Client: The target is the signal recognition particle 9 kDa protein from Entamoeba: MKVESLAKFREYAEALFRANQNTRYFMKYRDDDLIITLKVTDNVKTYTYDIKDRKEMNAVTELNMKMMSYMSGRTKLE

The starting nanobody is: QVQLQESGGGLVQAGGSLRLSCTTSGRTSGIYIMSWFRQAPGEEREFVGAIDWRSGRLYYADSVKGRFTISRDNAKNTFYLQMNSLKTEDTAVYYCAAMVYYPSTGYFDPGYWGQGTQVTVSS

Backbone model:
Amino acid sequence: MKVESLAKFREYAEALFRANQNTRYFMKYRDDDLIITLKVTDNVKTYTYDIKDRKEMNAVTELNMKMMSYMSGRTKLE
Amino acid sequence: QVQLQESGGGLVQAGGSLRLSCTTSGRTSGIYIMSWFRQAPGEEREFVGAIDWRSGRLYYADSVKGRFTISRDNAKNTFYLQMNSLKTEDTAVYYCAAMVYYPSTGYFDPGYWGQGTQVTVSS
């Protein structure tokens, strides 16, 4: 499901991480389109958000720090 | 793969200072974010601060803002956390972490963590 704002994406991502241990977060940059796509999934539900405006990048960096924290609780450090 | 190793932890009196180091090795060319996290016994891992590697913008948790400073030395492949005015509640294992960009796939991988270094602040 493509969400309409970064704030809603973060809300859904945090809810999904709390609900399912299989939840994973991905960030992808496609140089051809100049689009950054955020994705969170537990392999059943999937939420995505496309970033086209560089003004959002500070908020995306803050989101990434939160997502790193959630994923550290699910993966042992190797 | 990126390898991260923390050092510089130890025992310090409240009000004192420590500088933590995180040495990066392996495939470091795609580092996008470098971060410090900490974990006290029985607690969840807590964000401390970060640097956006490309812009140089710094981020700090409110609990450490004004007391901790992040810096880097690219020639030494080292990422620092200068901790001043330390409090007993700063006692934790401190971890450095990286999010790494891979141009071949376009993905940013947030899964790189060091082993941790213990910081103990005595009253």

Consultant: All structures and outcomes here are model predictions, not experimental findings.

Client: What does the first mutant, R57->K + P103->S, do?

Consultant: Predicted binding stays about level. In the binder's CDR2, R57 hydrogen-bonds to target N58, which the shorter lysine only grazes, so that bond seems dispensable. CDR3 position 103 makes no lasting contact either way. The starting sequence remains the working design.

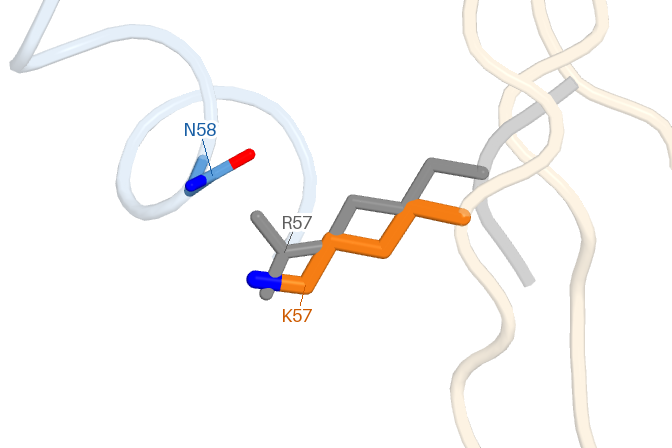
R57->K beside target N58, with the old side chain gray, the new one orange and the target blue. Here and below, any dashes link polar atoms that lie close in one sampled model; some don't hold up in repeat predictions, and the text doesn't count them.

Client: And M99->D + F108->M, both in CDR3?

Consultant: This is predicted to weaken binding greatly. M99 rests on target helix residue N64, while F108 lies against target strand residues M27 and K28, pairing its backbone with M27. The mutant has no reliable pose. Burying a charge or losing the aromatic ring could each be responsible.

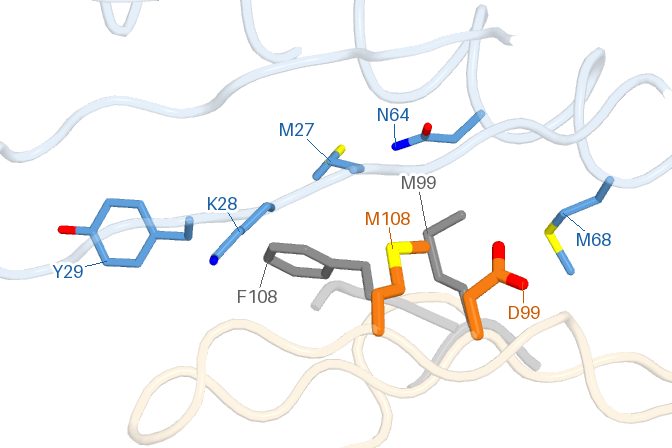
M99->D + F108->M overlaid on the earlier pose, near target M27, K28 and N64.

Client: What about G106->I + Y107->E?

Consultant: The pair is expected to hurt. The binder's G106 forms a backbone hydrogen bond with target Y29, and Y107 covers target F26 and K28. Disturbed pairing between CDR3 and that strand is plausible, though the mutant cannot be placed with confidence.

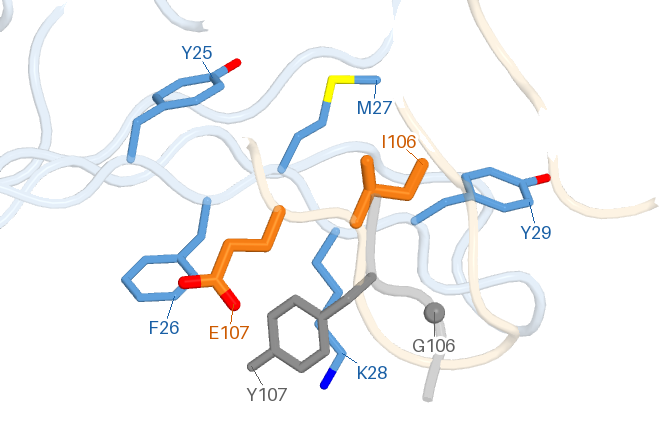
G106->I + Y107->E overlaid on the earlier pose, along target Y25 to Y29.

Client: And G106->I + Y107->I?

Consultant: It is also inferior by the score, with an uncertain pose. A hydrophobic residue at 107 fares much like the charged one, so suspicion falls on the shared I106, whose branching near the backbone may hinder pairing with target Y29.

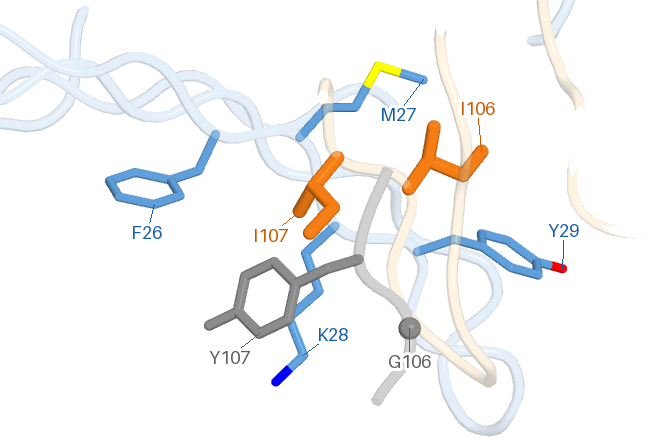
G106->I + Y107->I overlaid on the earlier pose, along target F26 to Y29.

Client: How does Y59->W + F108->S fare?

Consultant: The modelled interface deteriorates sharply, leaving no dependable pose. Y59 in CDR2 lies across target T61, E62 and M65, where tryptophan may be too bulky. Serine at 108 removes the ring that covers target M27. Their effects cannot be separated.

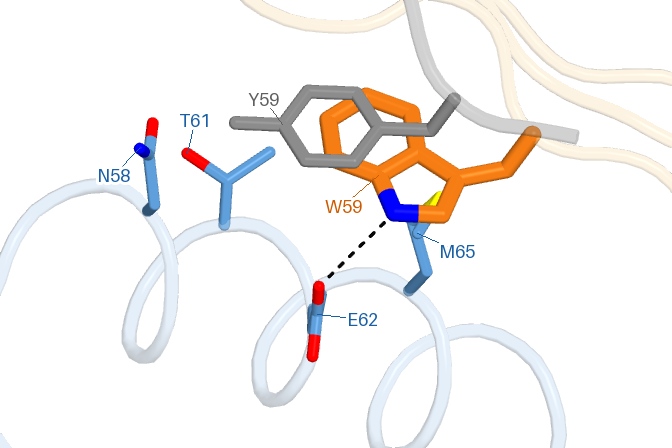
Y59->W near target N58, T61, E62 and M65.

Client: What happens with R57->T + Y107->E?

Consultant: Expected binding hardly moves. T57 gives up target N58. E107 loses target F26 but stays against K28, whose charge suits it, and the binder's P110 picks up target M68. Tolerance of glutamate here further implicates I106 in the earlier losses.

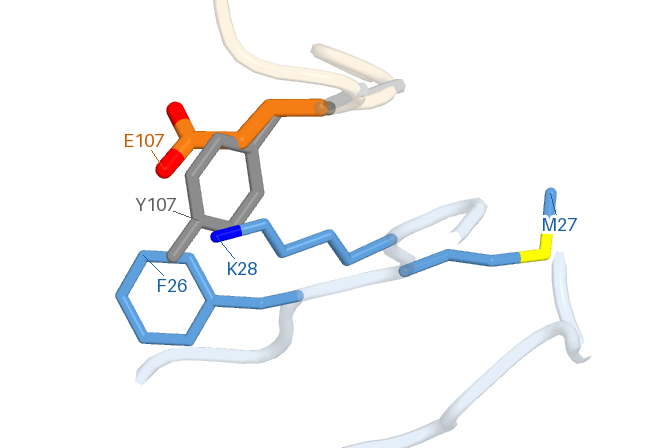
Y107->E beside target F26, M27 and K28.

Client: And D52->L + Y102->D?

Consultant: This is predicted to strengthen binding, and both changes enter the working design. In CDR2, D52 only brushes target T61, whereas leucine settles against it, perhaps suiting threonine's methyl group. CDR3 position 102 has no stable contact before or after. Elsewhere, I33 gains target M68, M99 gains target M27, and R45 hydrogen-bonds to the target's S72 backbone, while Y101 leaves target Y29. Leucine is the likelier contributor, but it is not tested alone.

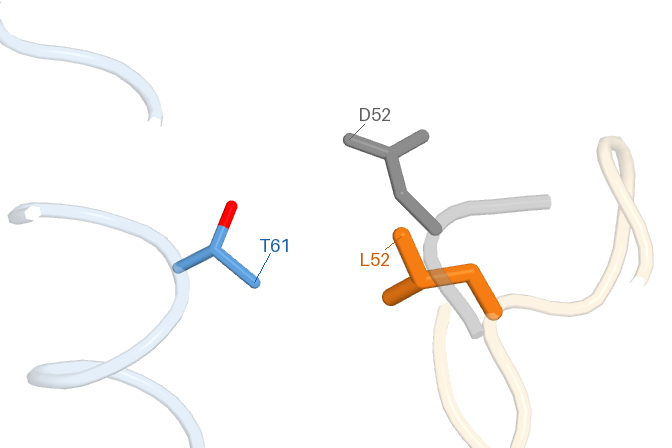
D52->L beside target T61.

Client: What does M99->H + D109->Y do?

Consultant: It is far inferior by the score, with no trustworthy pose. M99 now nestles among target M27, N64 and M68, a largely nonpolar patch that probably suits flexible methionine better than rigid, polar histidine. D109 only skims target F26, but a bulky tyrosine there might also disturb CDR3.

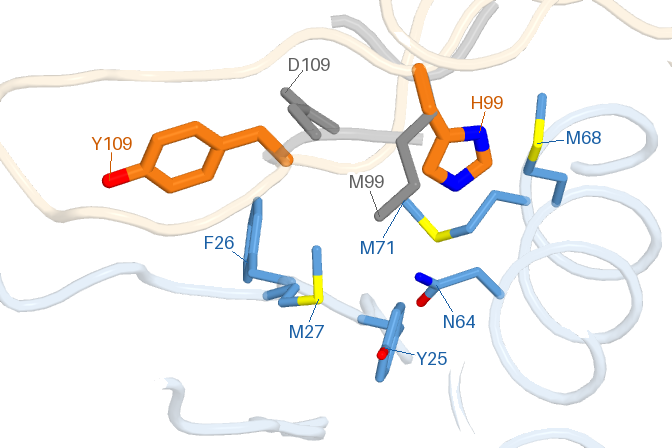
M99->H + D109->Y overlaid on the earlier pose, near target F26, M27, N64 and M68.

Client: How about A98->V + G106->P?

Consultant: Predicted binding weakens severely, and the pose is unresolved. Proline lacks an amide hydrogen and restricts the backbone, which could break the pairing with target Y29. A98, at the base of CDR3, hardly reaches target M68, though valine might crowd its neighbours.

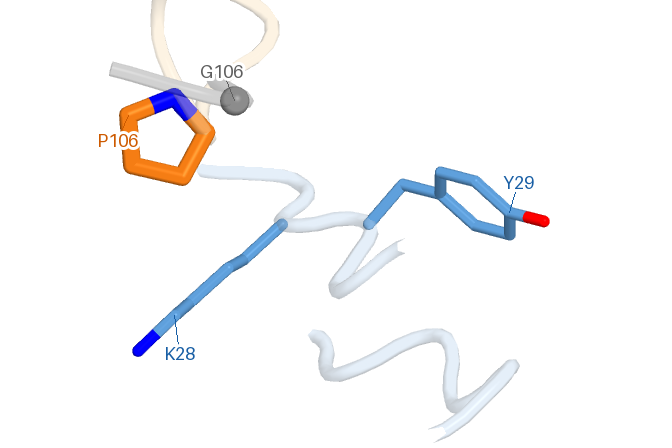
G106->P beside target K28 and Y29.

Client: And I33->E + L52->D?

Consultant: The modelled interface deteriorates. In CDR1, position 33 trades nonpolar contact with target M68 for a hydrogen bond to N64, and the restored D52 largely lets go of target T61. M99 loses both target methionines, although F108 gains target K28 and Y29. The new polar bond apparently does not repay the lost packing.

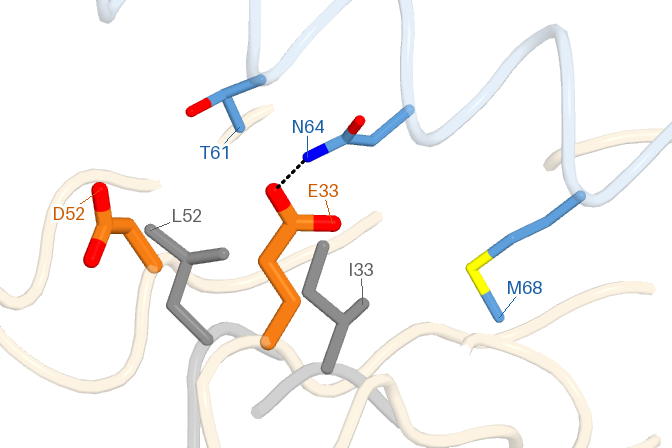
I33->E + L52->D near target T61, N64 and M68.

Client: What of G106->E + F108->L?

Consultant: These are expected to hurt badly, and no clear pose emerges. Both positions pair their backbones with the target strand, at Y29 and M27 respectively. Leucine may be a poor substitute for a flat ring despite being hydrophobic, but glutamate could share the blame.

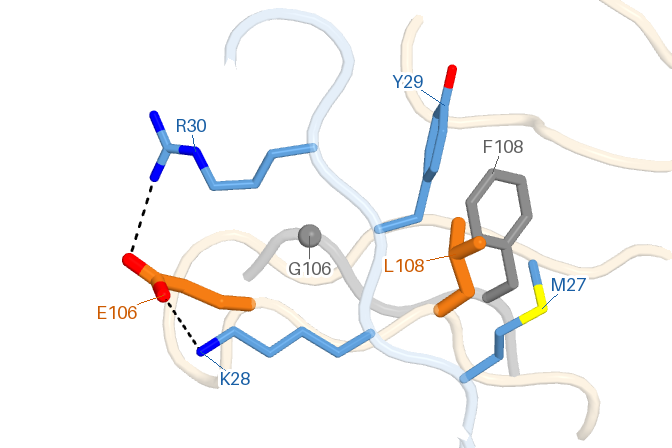
G106->E + F108->L along target M27 to R30.

Client: And Y107->E + P110->F?

Consultant: By the score it is roughly a tie. E107 again keeps target K28 and loses F26. F110 meets the same target residues as proline, Y25, M68 and M71, so that patch seems to have room for a larger group. Neither change is kept.

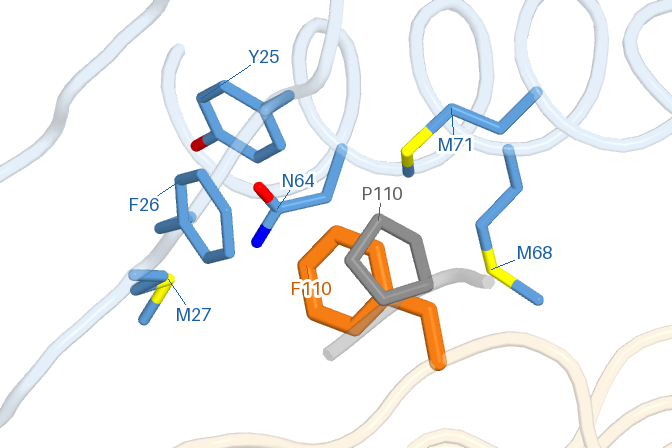
P110->F near target Y25, M68 and M71.

Client: How does A98->L + F108->E turn out?

Consultant: Binding is predicted to weaken greatly, with no settled pose. Glutamate would put a charge where F108 covers nonpolar target M27, and leucine may crowd the base of CDR3. Every mutant replacing F108 has fared very poorly, though always alongside another change.

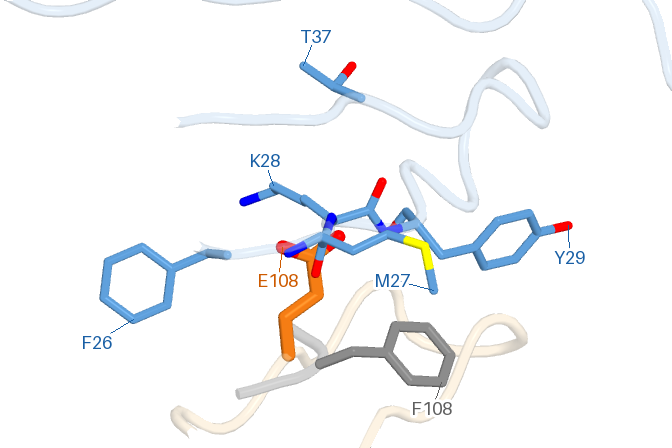
F108->E overlaid on the earlier pose, near target F26 to Y29 and T37.

Client: What about S35->I + A98->W?

Consultant: That combination is expected to hurt. I35 in CDR1 gains target M65 and M68, while W98, for all its size, still only grazes M68. The binder's Y32 adds hydrogen bonds to target T61 and N64, but I33, L52 and P110 lose target M68, T61 and Y25 respectively. The added bulk may displace useful packing.

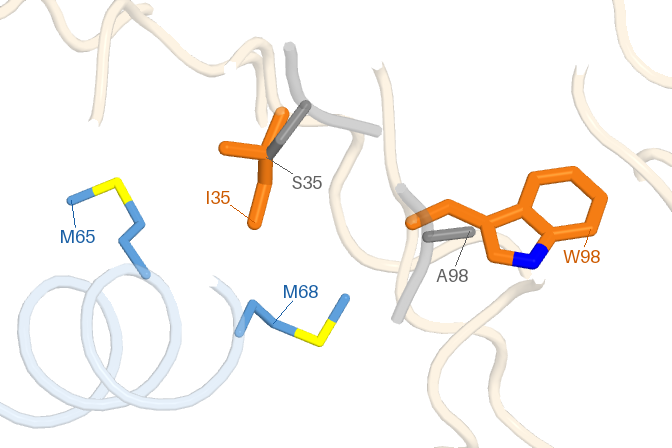
S35->I + A98->W near target M65 and M68.

Client: And G106->F + P110->V?

Consultant: The modelled interface holds about steady, so the working design stands. F106 keeps the backbone bond to target Y29 and adds contact with target K28 and R30, showing that glycine is not obligatory. V110 retains target M68 and M71 but loses Y25. A gain and a loss may cancel, or both changes may be neutral.

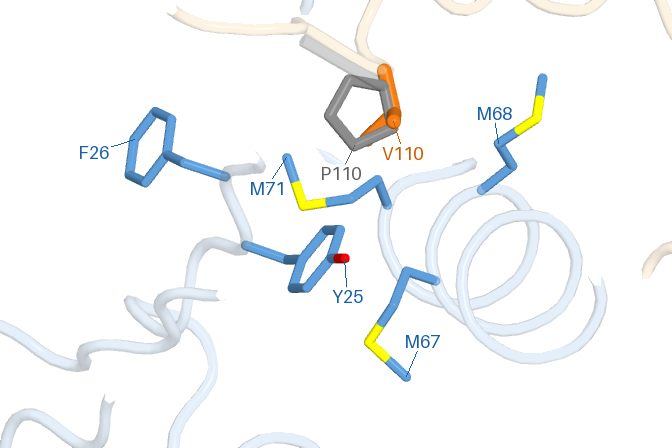
P110->V near target Y25, M68 and M71.

Client: What does W53->S + P110->M do?

Consultant: It is predicted to strengthen binding greatly and becomes the working design. M110 touches target Y25, M68 and M71, as proline does, and CDR2 position 53 makes no persistent contact in either form. I33 and F37 gain target M65, and Y59 hydrogen-bonds to target N58. Meanwhile Y32 leaves target M27, I33 leaves target M68, and R45 loses its bond to target S72.

Most of those shifts also appear in the level mutant containing F110, so contacts alone do not explain the gain. Methionine may mould itself to the patch better, or removing the tryptophan may help indirectly.

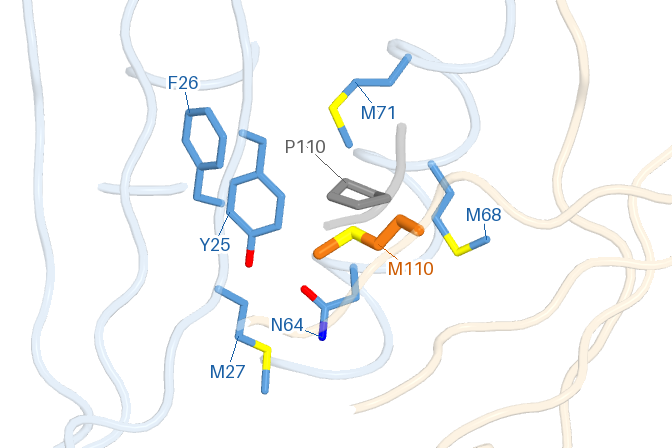
P110->M near target Y25, M68 and M71.

Client: And I33->M + Y101->T?

Consultant: The modelled interface deteriorates markedly. In the working design, I33 sits on target M65 and Y101 is back on target Y29. In the mutant the pose shifts: M33 only skims target T61 and N64, and T101 holds no steady contact. The hydrogen bonds from Y59 to target N58 and from G106 to target Y29 also disappear, suggesting that one or both original side chains help position the binder.

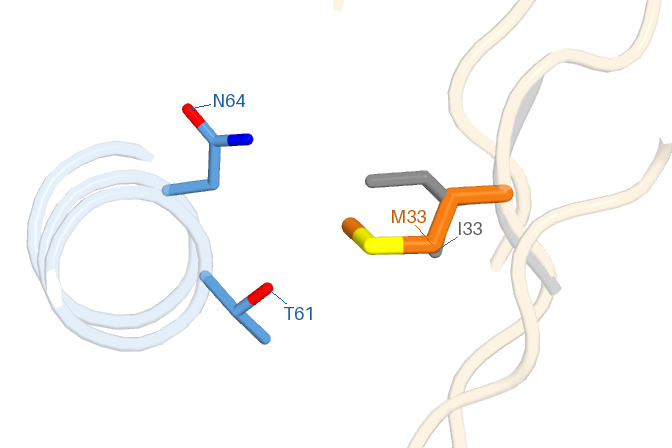
I33->M near target T61 and N64, with the earlier binder overlaid on the new pose.

Client: Which design comes out best overall?

Consultant: The one carrying D52->L + W53->S + Y102->D + P110->M. It is far superior to the start by the score, and its predicted interface is moderately confident. Its sequence is: QVQLQESGGGLVQAGGSLRLSCTTSGRTSGIYIMSWFRQAPGEEREFVGAILSRSGRLYYADSVKGRFTISRDNAKNTFYLQMNSLKTEDTAVYYCAAMVYDPSTGYFDMGYWGQGTQVTVSS

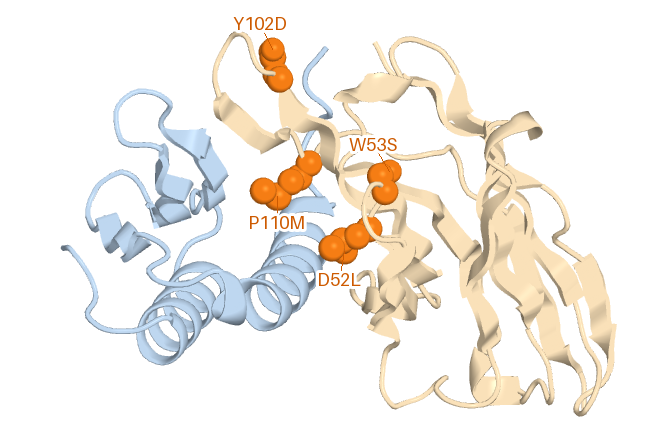
The final complex, with the target pale blue, the binder pale orange and side chains that differ from the start as orange spheres.

Client: What does this target want from a binder?

Consultant: The predictions favor hydrophobic cover for its methionine-rich helix, together with backbone pairing along its strand. The binder's I33 and framework residues F37, F47 and W113 cover target M65 and M68, Y59 meets target N58 and T61, and M99 bridges helix and strand. Binder positions 106 and 108 pair with target Y29 and M27, with aromatic side chains favored at 101 and 108. Leucine at 52 and flexible methionine at 110 accompany the gains, each with a partner change. Positions 57 and 107 are more forgiving.

The predictions disfavor replacing F108, putting polar or charged residues at 33 or 99, enlarging A98, and placing proline, isoleucine or glutamate at 106, though all these cautions come from paired changes.